Substitutions in a minibinder against a mycobacterial mammalian cell entry protein

Target, a mammalian cell entry protein from the Mycobacterium simiae complex, possibly a single domain of it: MVASASLGASGYMVWQHHTAVHNRQLAAEFTAAARQAVSALMSIDPDHAKESVQRMIDTSTGDQKNQLSVLSLLIVKKAEESKVGSNVTVEAVAVESLSENSGVVLVAVKTAPFGPDNAKPPPALFRLNVNMDREGGQLKMSKVDFLS

Starting design, a 76-residue minibinder: SNPPDGEILTDIEVDFYLLGAQLDLLRGLKRGDPAAPARFRARVAKIRRNIGNSEESRARADEVEAVADELIAAYQ

The predicted pose of the binder on its target:
Amino acid sequence: MVASASLGASGYMVWQHHTAVHNRQLAAEFTAAARQAVSALMSIDPDHAKESVQRMIDTSTGDQKNQLSVLSLLIVKKAEESKVGSNVTVEAVAVESLSENSGVVLVAVKTAPFGPDNAKPPPALFRLNVNMDREGGQLKMSKVDFLS
Amino acid sequence: SNPPDGEILTDIEVDFYLLGAQLDLLRGLKRGDPAAPARFRARVAKIRRNIGNSEESRARADEVEAVADELIAAYQ
């Protein structure tokens, strides 16, 4: 009786430890993927606008991948006409929810625009709510909402 | 909500808020959401109220709405 209860408690504690480690690894994976996908979405080099937009598409999946494909020529045209690019600095990431294959992540970012001084806007801060879904083993962004 | 009322938006804020509106429109149209066009118009109207004096941002909003007109027609 006592020996059986001790084995059950030990088995439960080992199982909880492995679950906790797995959950921390998942959260780290989603955090890194969200950082990368947000950086790709909000970064554009006007001298390589098509390649920049391709990176936005390649880090997206599902509906967002198709939506960005539909909008790609408009985005390229705007970047080439303005000659203004942007990069971002990710300031903070918080996982709101996650499962093995999907999650919702909050991301705070600051833009770092570059280009001609007379066309360059000032930096801006954004808060994003992003959905990350696993596609073929890789986490990619399936939805973005600009909150500020 | 985005953008906050009463703040003048920089051109880069306008660009990204317009992108968000376009993505939401396309998602709604694909799913057959009858509210998606009206939601898009409302989001763009809010952005326009906060553009200030930027001719570039107004032209961008005009172009985005023209593309939206074509997309809405294509999904009906």
């Amino acid at each position: 009786m006592v020996a059986s209860a001790s084995l059950g408690a030990s088995g439960y504690m080992v199982w909880q430890h492995h679950t906790a480690v797995h959950n921390r690894q998942l959260a780290a994976e989603f955090t890194a993927a969200a950082r990368q996908a947000v950086s790709a979405l909000m970064s554009i080099d006007p001298d390589h606008a098509k390649e920049s937009v391709q990176r936005m598409i390649d880090t997206s999946t599902g509906d967002q991948k198709n939506q960005l494909s539909v909008l790609s020529l408009l985005i390229v045209k705007k970047a080439e006409e303005s000659k203004v690019g942007s990069n971002v600095t990710v300031e903070a990431v918080a996982v709101e929810s996650l499962s093995e294959n999907s999650g919702v992540v909050l991301v705070a970012v600051k833009t770092a625009p570059f280009g001609p001084d007379n066309a360059k806007p000032p930096p801006a801060l954004f808060r994003l709510n992003v959905n990350m879904d696993r596609e073929g083993g890789q986490l990619k962004m399936s939805k973005v909402d600009f909150l500020s | 909500s985005n953008p906050p009322d009463g703040e003048i938006l920089t051109d880069i804020e306008v660009d990204f808020y317009l992108l968000g509106a376009q993505l939401d429109l396309l998602r709604g149209l694909k799913r057959g959401d009858p509210a998606a066009p009206a939601r898009f118009r409302a989001r763009v109207a809010k952005i326009r109220r906060n553009i200030g004096n930027s001719e570039e941002s107004r032209a961008r909003a005009d172009e985005v709405e023209a593309v939206a007109d074509e997309l809405i027609a294509a999904y009906q």

The site combined a helical stretch of the target, from Asp63 to Ser82, with strands bearing Ala124, Phe126, Val144 and Phe146. Its nonpolar surface was bordered by charged residues, including Asp63, Lys77, Lys78 and Lys143. The starting binder met it mainly through helix 1, with Arg60 reaching over from helix 3. All structures here were predicted, and changes in binding were judged by scoring the modelled interface rather than by experiment.

The first step, E13A in helix 1, gave a far poorer predicted binder. The binder's Glu13 had rested against the target's Ala124 and Phe126, and with alanine the complex could not be modelled reliably. The carbon stem of glutamate may have covered surface that a methyl group could not reach. The starting sequence remained the working design.

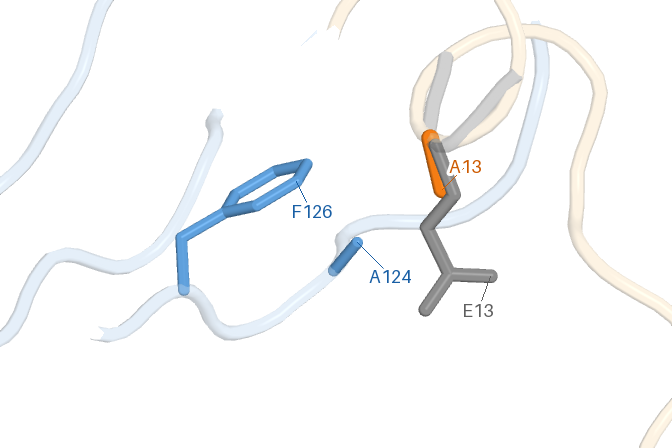
E13A overlaid on the earlier pose near target Ala124 and Phe126, with the old side chain gray, the new one orange and target residues blue. Only one of the repeated predictions is pictured each time, with dashes for its possible hydrogen bonds; the text counts only contacts that most of the models share.

L23M, further along helix 1, was predicted to bind better. Leucine had packed against the target's Gln67 and Leu68. Methionine kept Gln67, exchanged Leu68 for Gln64 and Val144, and added a hydrogen bond to Gln67 involving the backbone. Its longer, unbranched chain probably bridged the target's helix and strand more easily. Met23 became part of the working design.

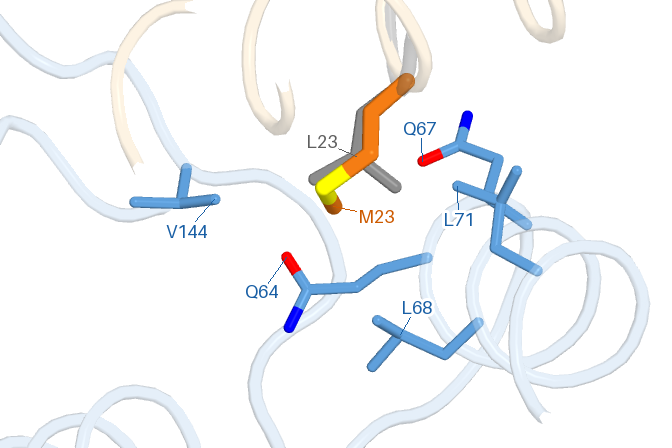
L23M among target Gln64, Gln67, Leu68, Leu71 and Val144.

R60F, in helix 3, was far inferior by the score. The binder's Arg60 had lain against the target's Lys78, placing positive charges together. Phenylalanine removed that pairing and packed on both Leu74 and Lys78, while the binder's Asp15 and Val67 picked up packing on target Lys78 and Leu71, respectively. However, the binder's Met23 lost its hydrogen bond, and its Leu26 came away from target Val70 and Leu71. The local gain seems to have cost helix 1 its fit, and arginine stayed.

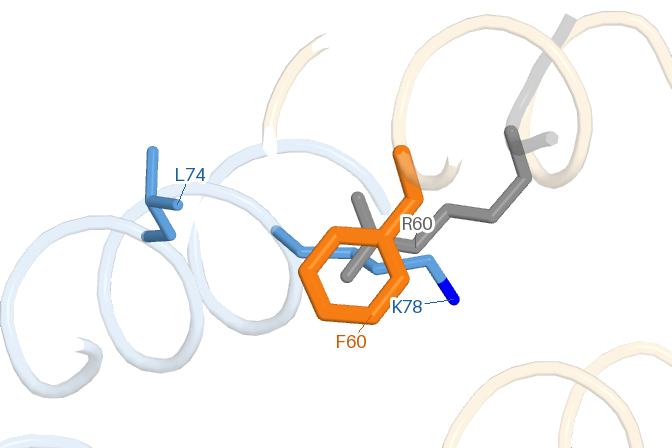
R60F beside target Leu74 and Lys78.

D15N was expected to reduce affinity sharply. The binder's Asp15 had formed a salt bridge with target Lys78 at the start, though it only grazed that lysine in the working design. Asparagine held no consistent contact, and the binder's Arg60 also left Lys78. The acid may have helped offset these neighboring positive charges, which a neutral amide could not do. Asp15 was kept.

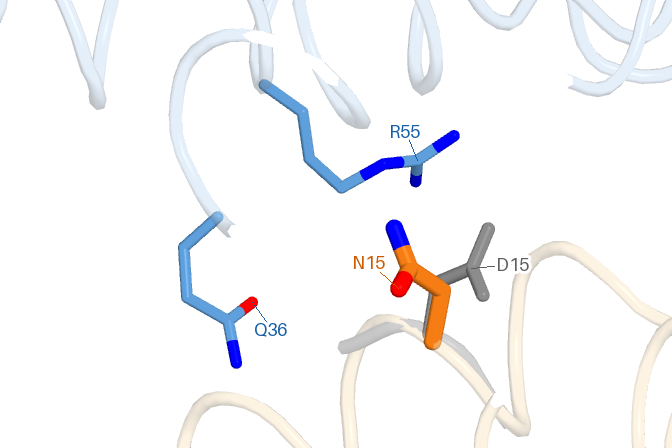
D15N with the old binder laid onto the new pose, showing target Gln36 and Arg55.

With D11W, the design was expected to be a much weaker binder. Its Asp11, in helix 1, had touched the target's Pro121. Tryptophan can stack well on proline, but this variant yielded no dependable binding arrangement. The ring may have been too bulky, or the lost charge may have mattered, and the substitution was dropped.

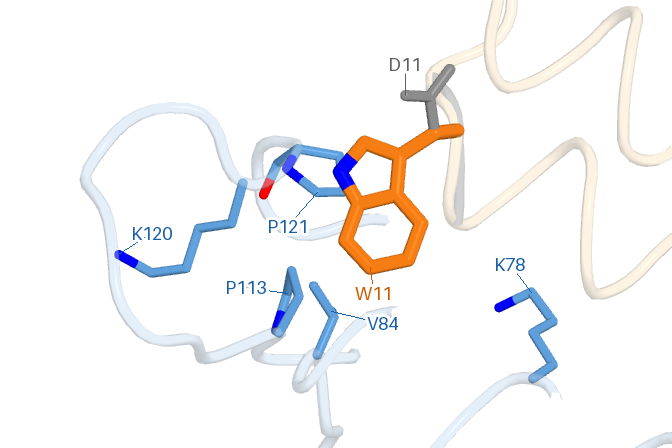
D11W overlaid on the earlier pose near target Lys78, Val84, Pro113, Lys120 and Pro121.

Y17R was also predicted to bind far worse. The binder's Tyr17 had packed on the target's Phe126, Phe146 and Ser148 and hydrogen bonded to the Ser148 backbone. Arginine merely brushed Ser148, and the binder's Arg60 no longer brought its charge close to target Lys78. A flexible, charged chain was apparently a poor replacement for a ring on this aromatic patch, so tyrosine remained.

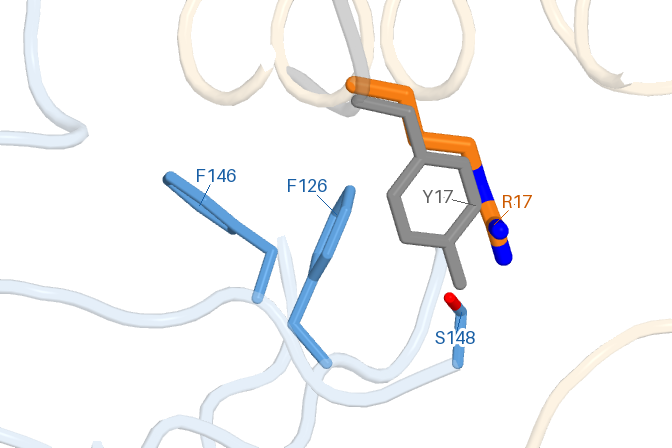
Y17R beside target Phe126, Phe146 and Ser148.

R60L produced a much poorer predicted binder and was discarded. Like phenylalanine, leucine removed the positive charge beside the target's Lys78, but this time the binder's placement was uncertain. Relieving that repulsion with a nonpolar side chain was evidently not enough.

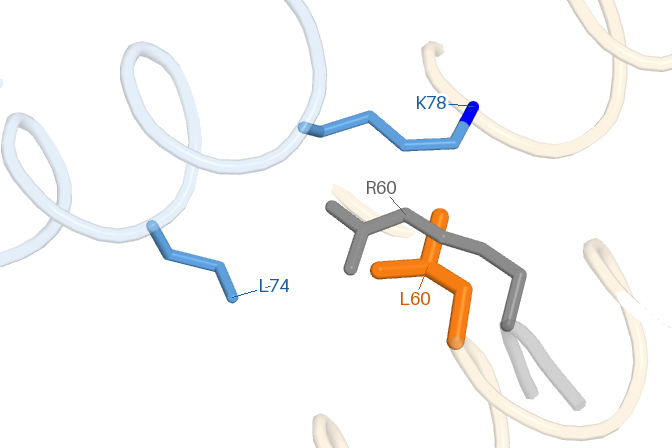
R60L near target Leu74 and Lys78.

L26I was far inferior by the score. The binder's Leu26 had nestled against Gln67, Val70 and Leu71 on the target helix, whereas the isoleucine variant gave no trustworthy complex. The two residues are equal in size, which suggests that shape mattered: isoleucine branches closer to the backbone and suits a helix somewhat less well. Leucine was retained.

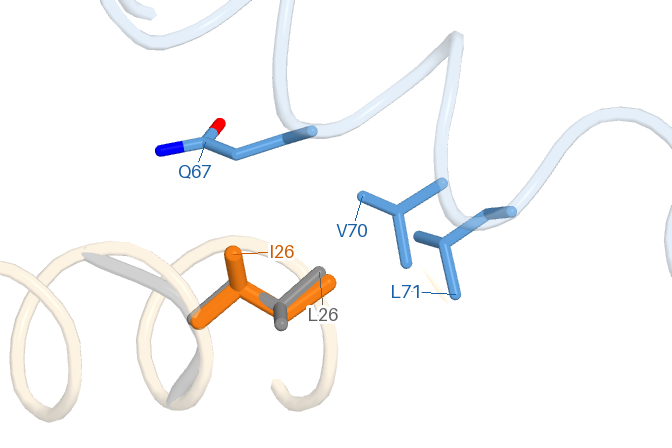
L26I overlaid on the earlier pose at target Gln67, Val70 and Leu71.

R31Y left predicted binding about the same. The binder's Arg31 had made a salt bridge with the target's Asp63, and tyrosine packed on that aspartate and hydrogen bonded to it instead. A neutral hydrogen bond donor seemed sufficient, perhaps because the binder's Lys30 also lay by Asp63. With no clear gain, the working design kept arginine.

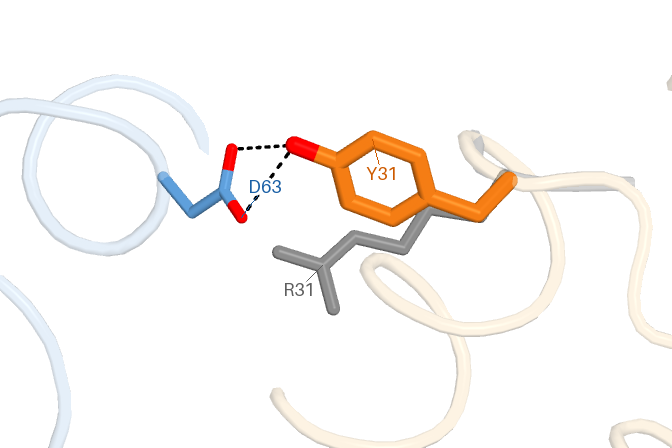
R31Y beside target Asp63.

I8E, in the loop before helix 1, was expected to reduce affinity greatly. The binder's Ile8 had no persistent contact with the target, yet the glutamate variant could not be placed with confidence. The contacts did not explain this result, though an effect on the binder's own fold was possible. The substitution was set aside.

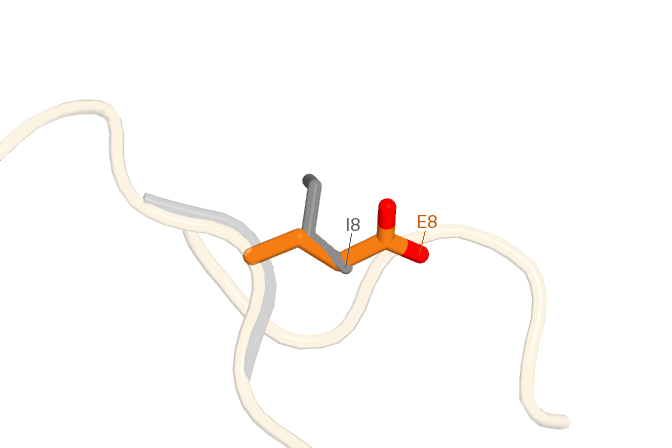
I8E overlaid on the earlier pose, with no target residue close enough to be drawn.

E13D made a far poorer predicted binder, again without a reliable complex. Aspartate preserved the charge of the binder's Glu13 but shortened the side chain that had lain on target Ala124 and Phe126. Together with the alanine result, this suggested that reach mattered and that charge alone was insufficient. Glu13 stayed.

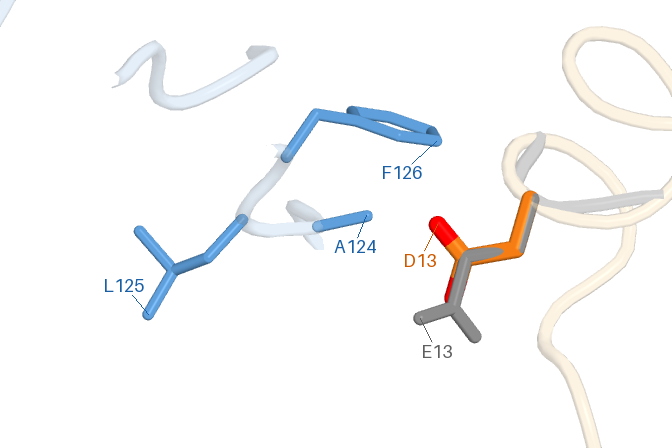
E13D overlaid on the earlier pose near target Ala124, Leu125 and Phe126.

Y17N was predicted to bind much worse, and its position on the target was unresolved. Asparagine can form hydrogen bonds, but it lacks the broad face that the binder's Tyr17 had laid on target Phe126 and Phe146. As with arginine, losing the ring was the likely cause, and tyrosine was kept.

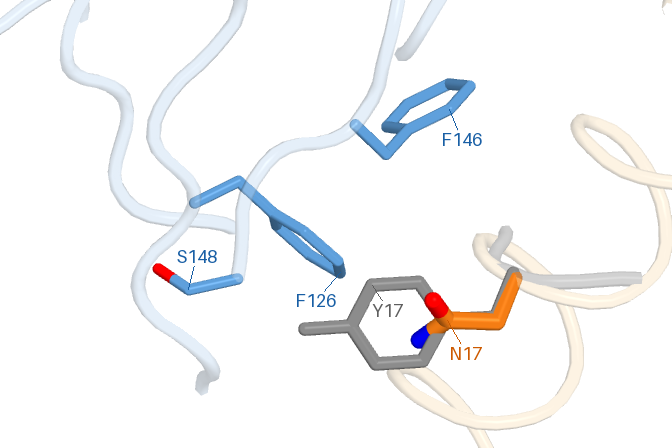
Y17N overlaid on the earlier pose by target Phe126, Phe146 and Ser148.

L26N was expected to be a far weaker binder and was not adopted. No credible arrangement emerged once the leucine facing the target's Gln67, Val70 and Leu71 was replaced. Asparagine branches at the same point as leucine, but its polar amide was presumably ill suited to this largely nonpolar surface.

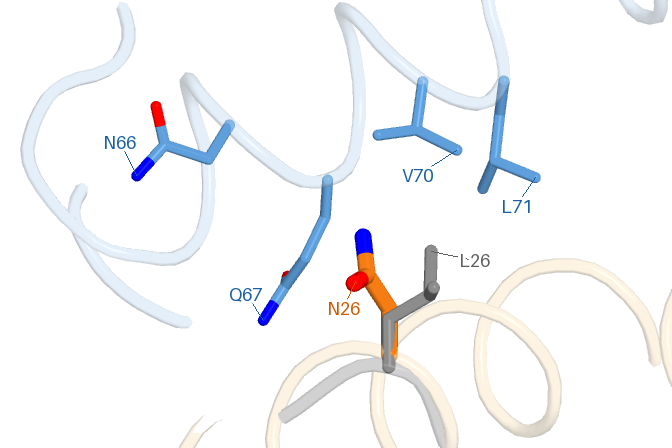
L26N overlaid on the earlier pose near target Asn66, Gln67, Val70 and Leu71.

L26M, too, was far inferior by the score and left the complex ill defined. Methionine is nonpolar and favors helices, so those properties alone could not account for the preference for leucine. All three replacements pointed to a need for both leucine's shape and its hydrophobicity against target Val70 and Leu71. The binder kept Leu26.

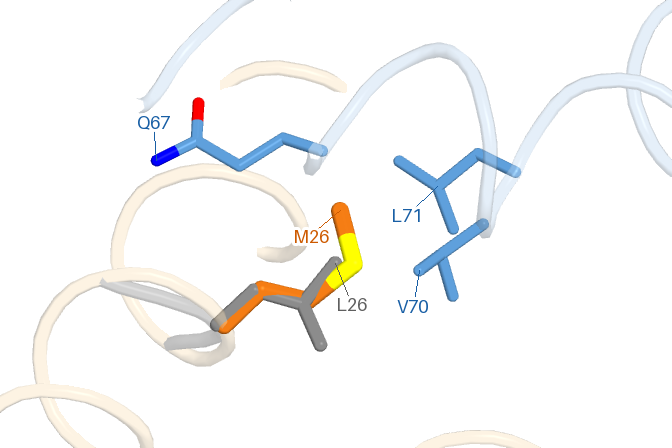
L26M overlaid on the earlier pose at target Gln67, Val70 and Leu71.

G20I, in the middle of helix 1, was predicted to bind far worse. The binder's Gly20 had only just reached the target's Phe146, while isoleucine packed on Val144, Asp145 and Phe146. The binder's Arg27 also gained contact with target Gln67, and its Arg43 formed a salt bridge with target Asp145. But the binder's Met23 lost its packing on target Gln64 and Val144. The added bulk probably displaced a helix that glycine had allowed to sit close, so glycine remained.

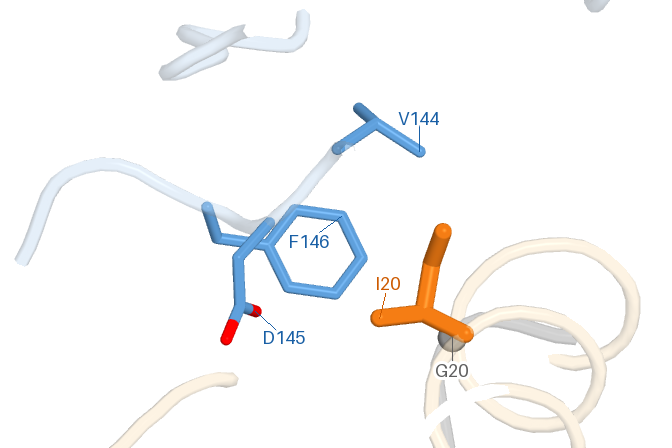
G20I against target Val144, Asp145 and Phe146.

R60Y was expected to enhance affinity. Tyrosine removed the positive charge next to the target's Lys78 and packed on Leu74 and Lys78. The binder's Glu63 gained a salt bridge with target Lys77, while its Ile12 lost contact with target Thr111 and Pro121. Phenylalanine had reached the same residues, but tyrosine did so without costing the binder its Met23 and Leu26 contacts. The hydroxyl may have suited this lysine-rich edge better, although no hydrogen bond was seen to support that reading. Tyr60 joined Met23 in the working design.

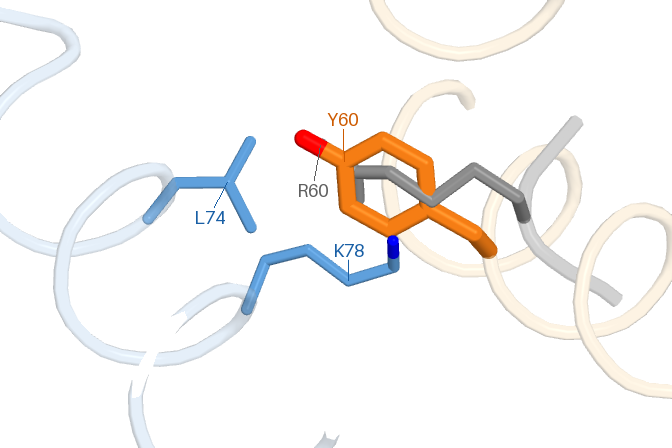
R60Y beside target Leu74 and Lys78.

E63Q, in helix 3, made little difference to predicted binding. The binder's Glu63 had packed on target Leu74 and formed a salt bridge with Lys77, but it also sat near the target's negatively charged Glu81. Glutamine had only a glancing contact with Leu74. The lost attraction and the relieved repulsion may have cancelled, so the salt bridge alone was an unlikely explanation for the gain with Tyr60. Glutamate was retained.

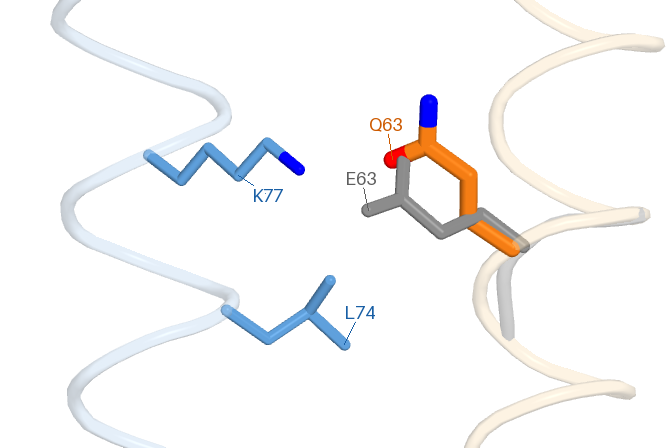
E63Q near target Leu74 and Lys77.

The best design overall carried L23M and R60Y. It was a far better predicted binder than the starting design, with a confidently modelled interface.

Final design: SNPPDGEILTDIEVDFYLLGAQMDLLRGLKRGDPAAPARFRARVAKIRRNIGNSEESRAYADEVEAVADELIAAYQ

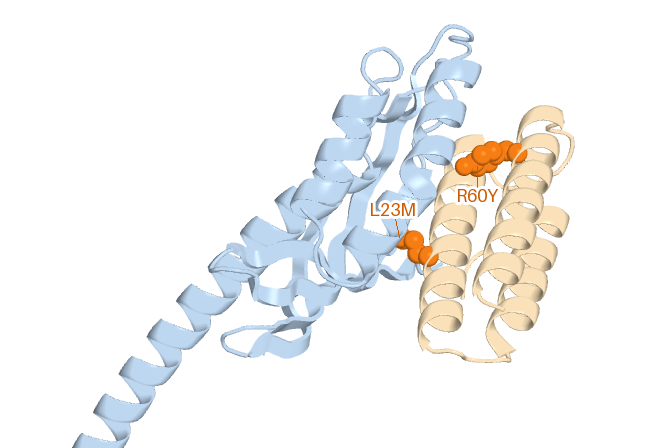
The whole final complex, with the target pale blue, the binder pale orange and the side chains at L23M and R60Y as orange spheres.

The predictions favored a binder with helix 1 seated closely across the target's helix and strands. On the strand side, that meant the full length of Glu13 over target Ala124 and Phe126, the ring of Tyr17 on target Phe126 and Phe146, and glycine at binder position 20. The binder's Phe16 also packed on target Met42, Phe126 and Phe146, but was never varied. Toward the target helix, they favored methionine at binder position 23, spanning target Gln67 and Val144, and leucine specifically at position 26, against target Val70 and Leu71.

At the edges, the predictions favored the binder's Asp15 near target Lys78 and its Tyr60 on target Leu74 and Lys78. Binder position 31 accepted arginine or tyrosine opposite target Asp63, and position 63 accepted glutamate or glutamine. They argued against shortening binder residue 13, neutralizing residue 15, removing the ring at 17, placing tryptophan at 11 or isoleucine at 20, and using phenylalanine or leucine at 60. They also disfavored a charge in place of the binder's Ile8, despite its lack of a lasting target contact. Added packing did not improve predicted binding when it came at the expense of the binder's Met23 or Leu26.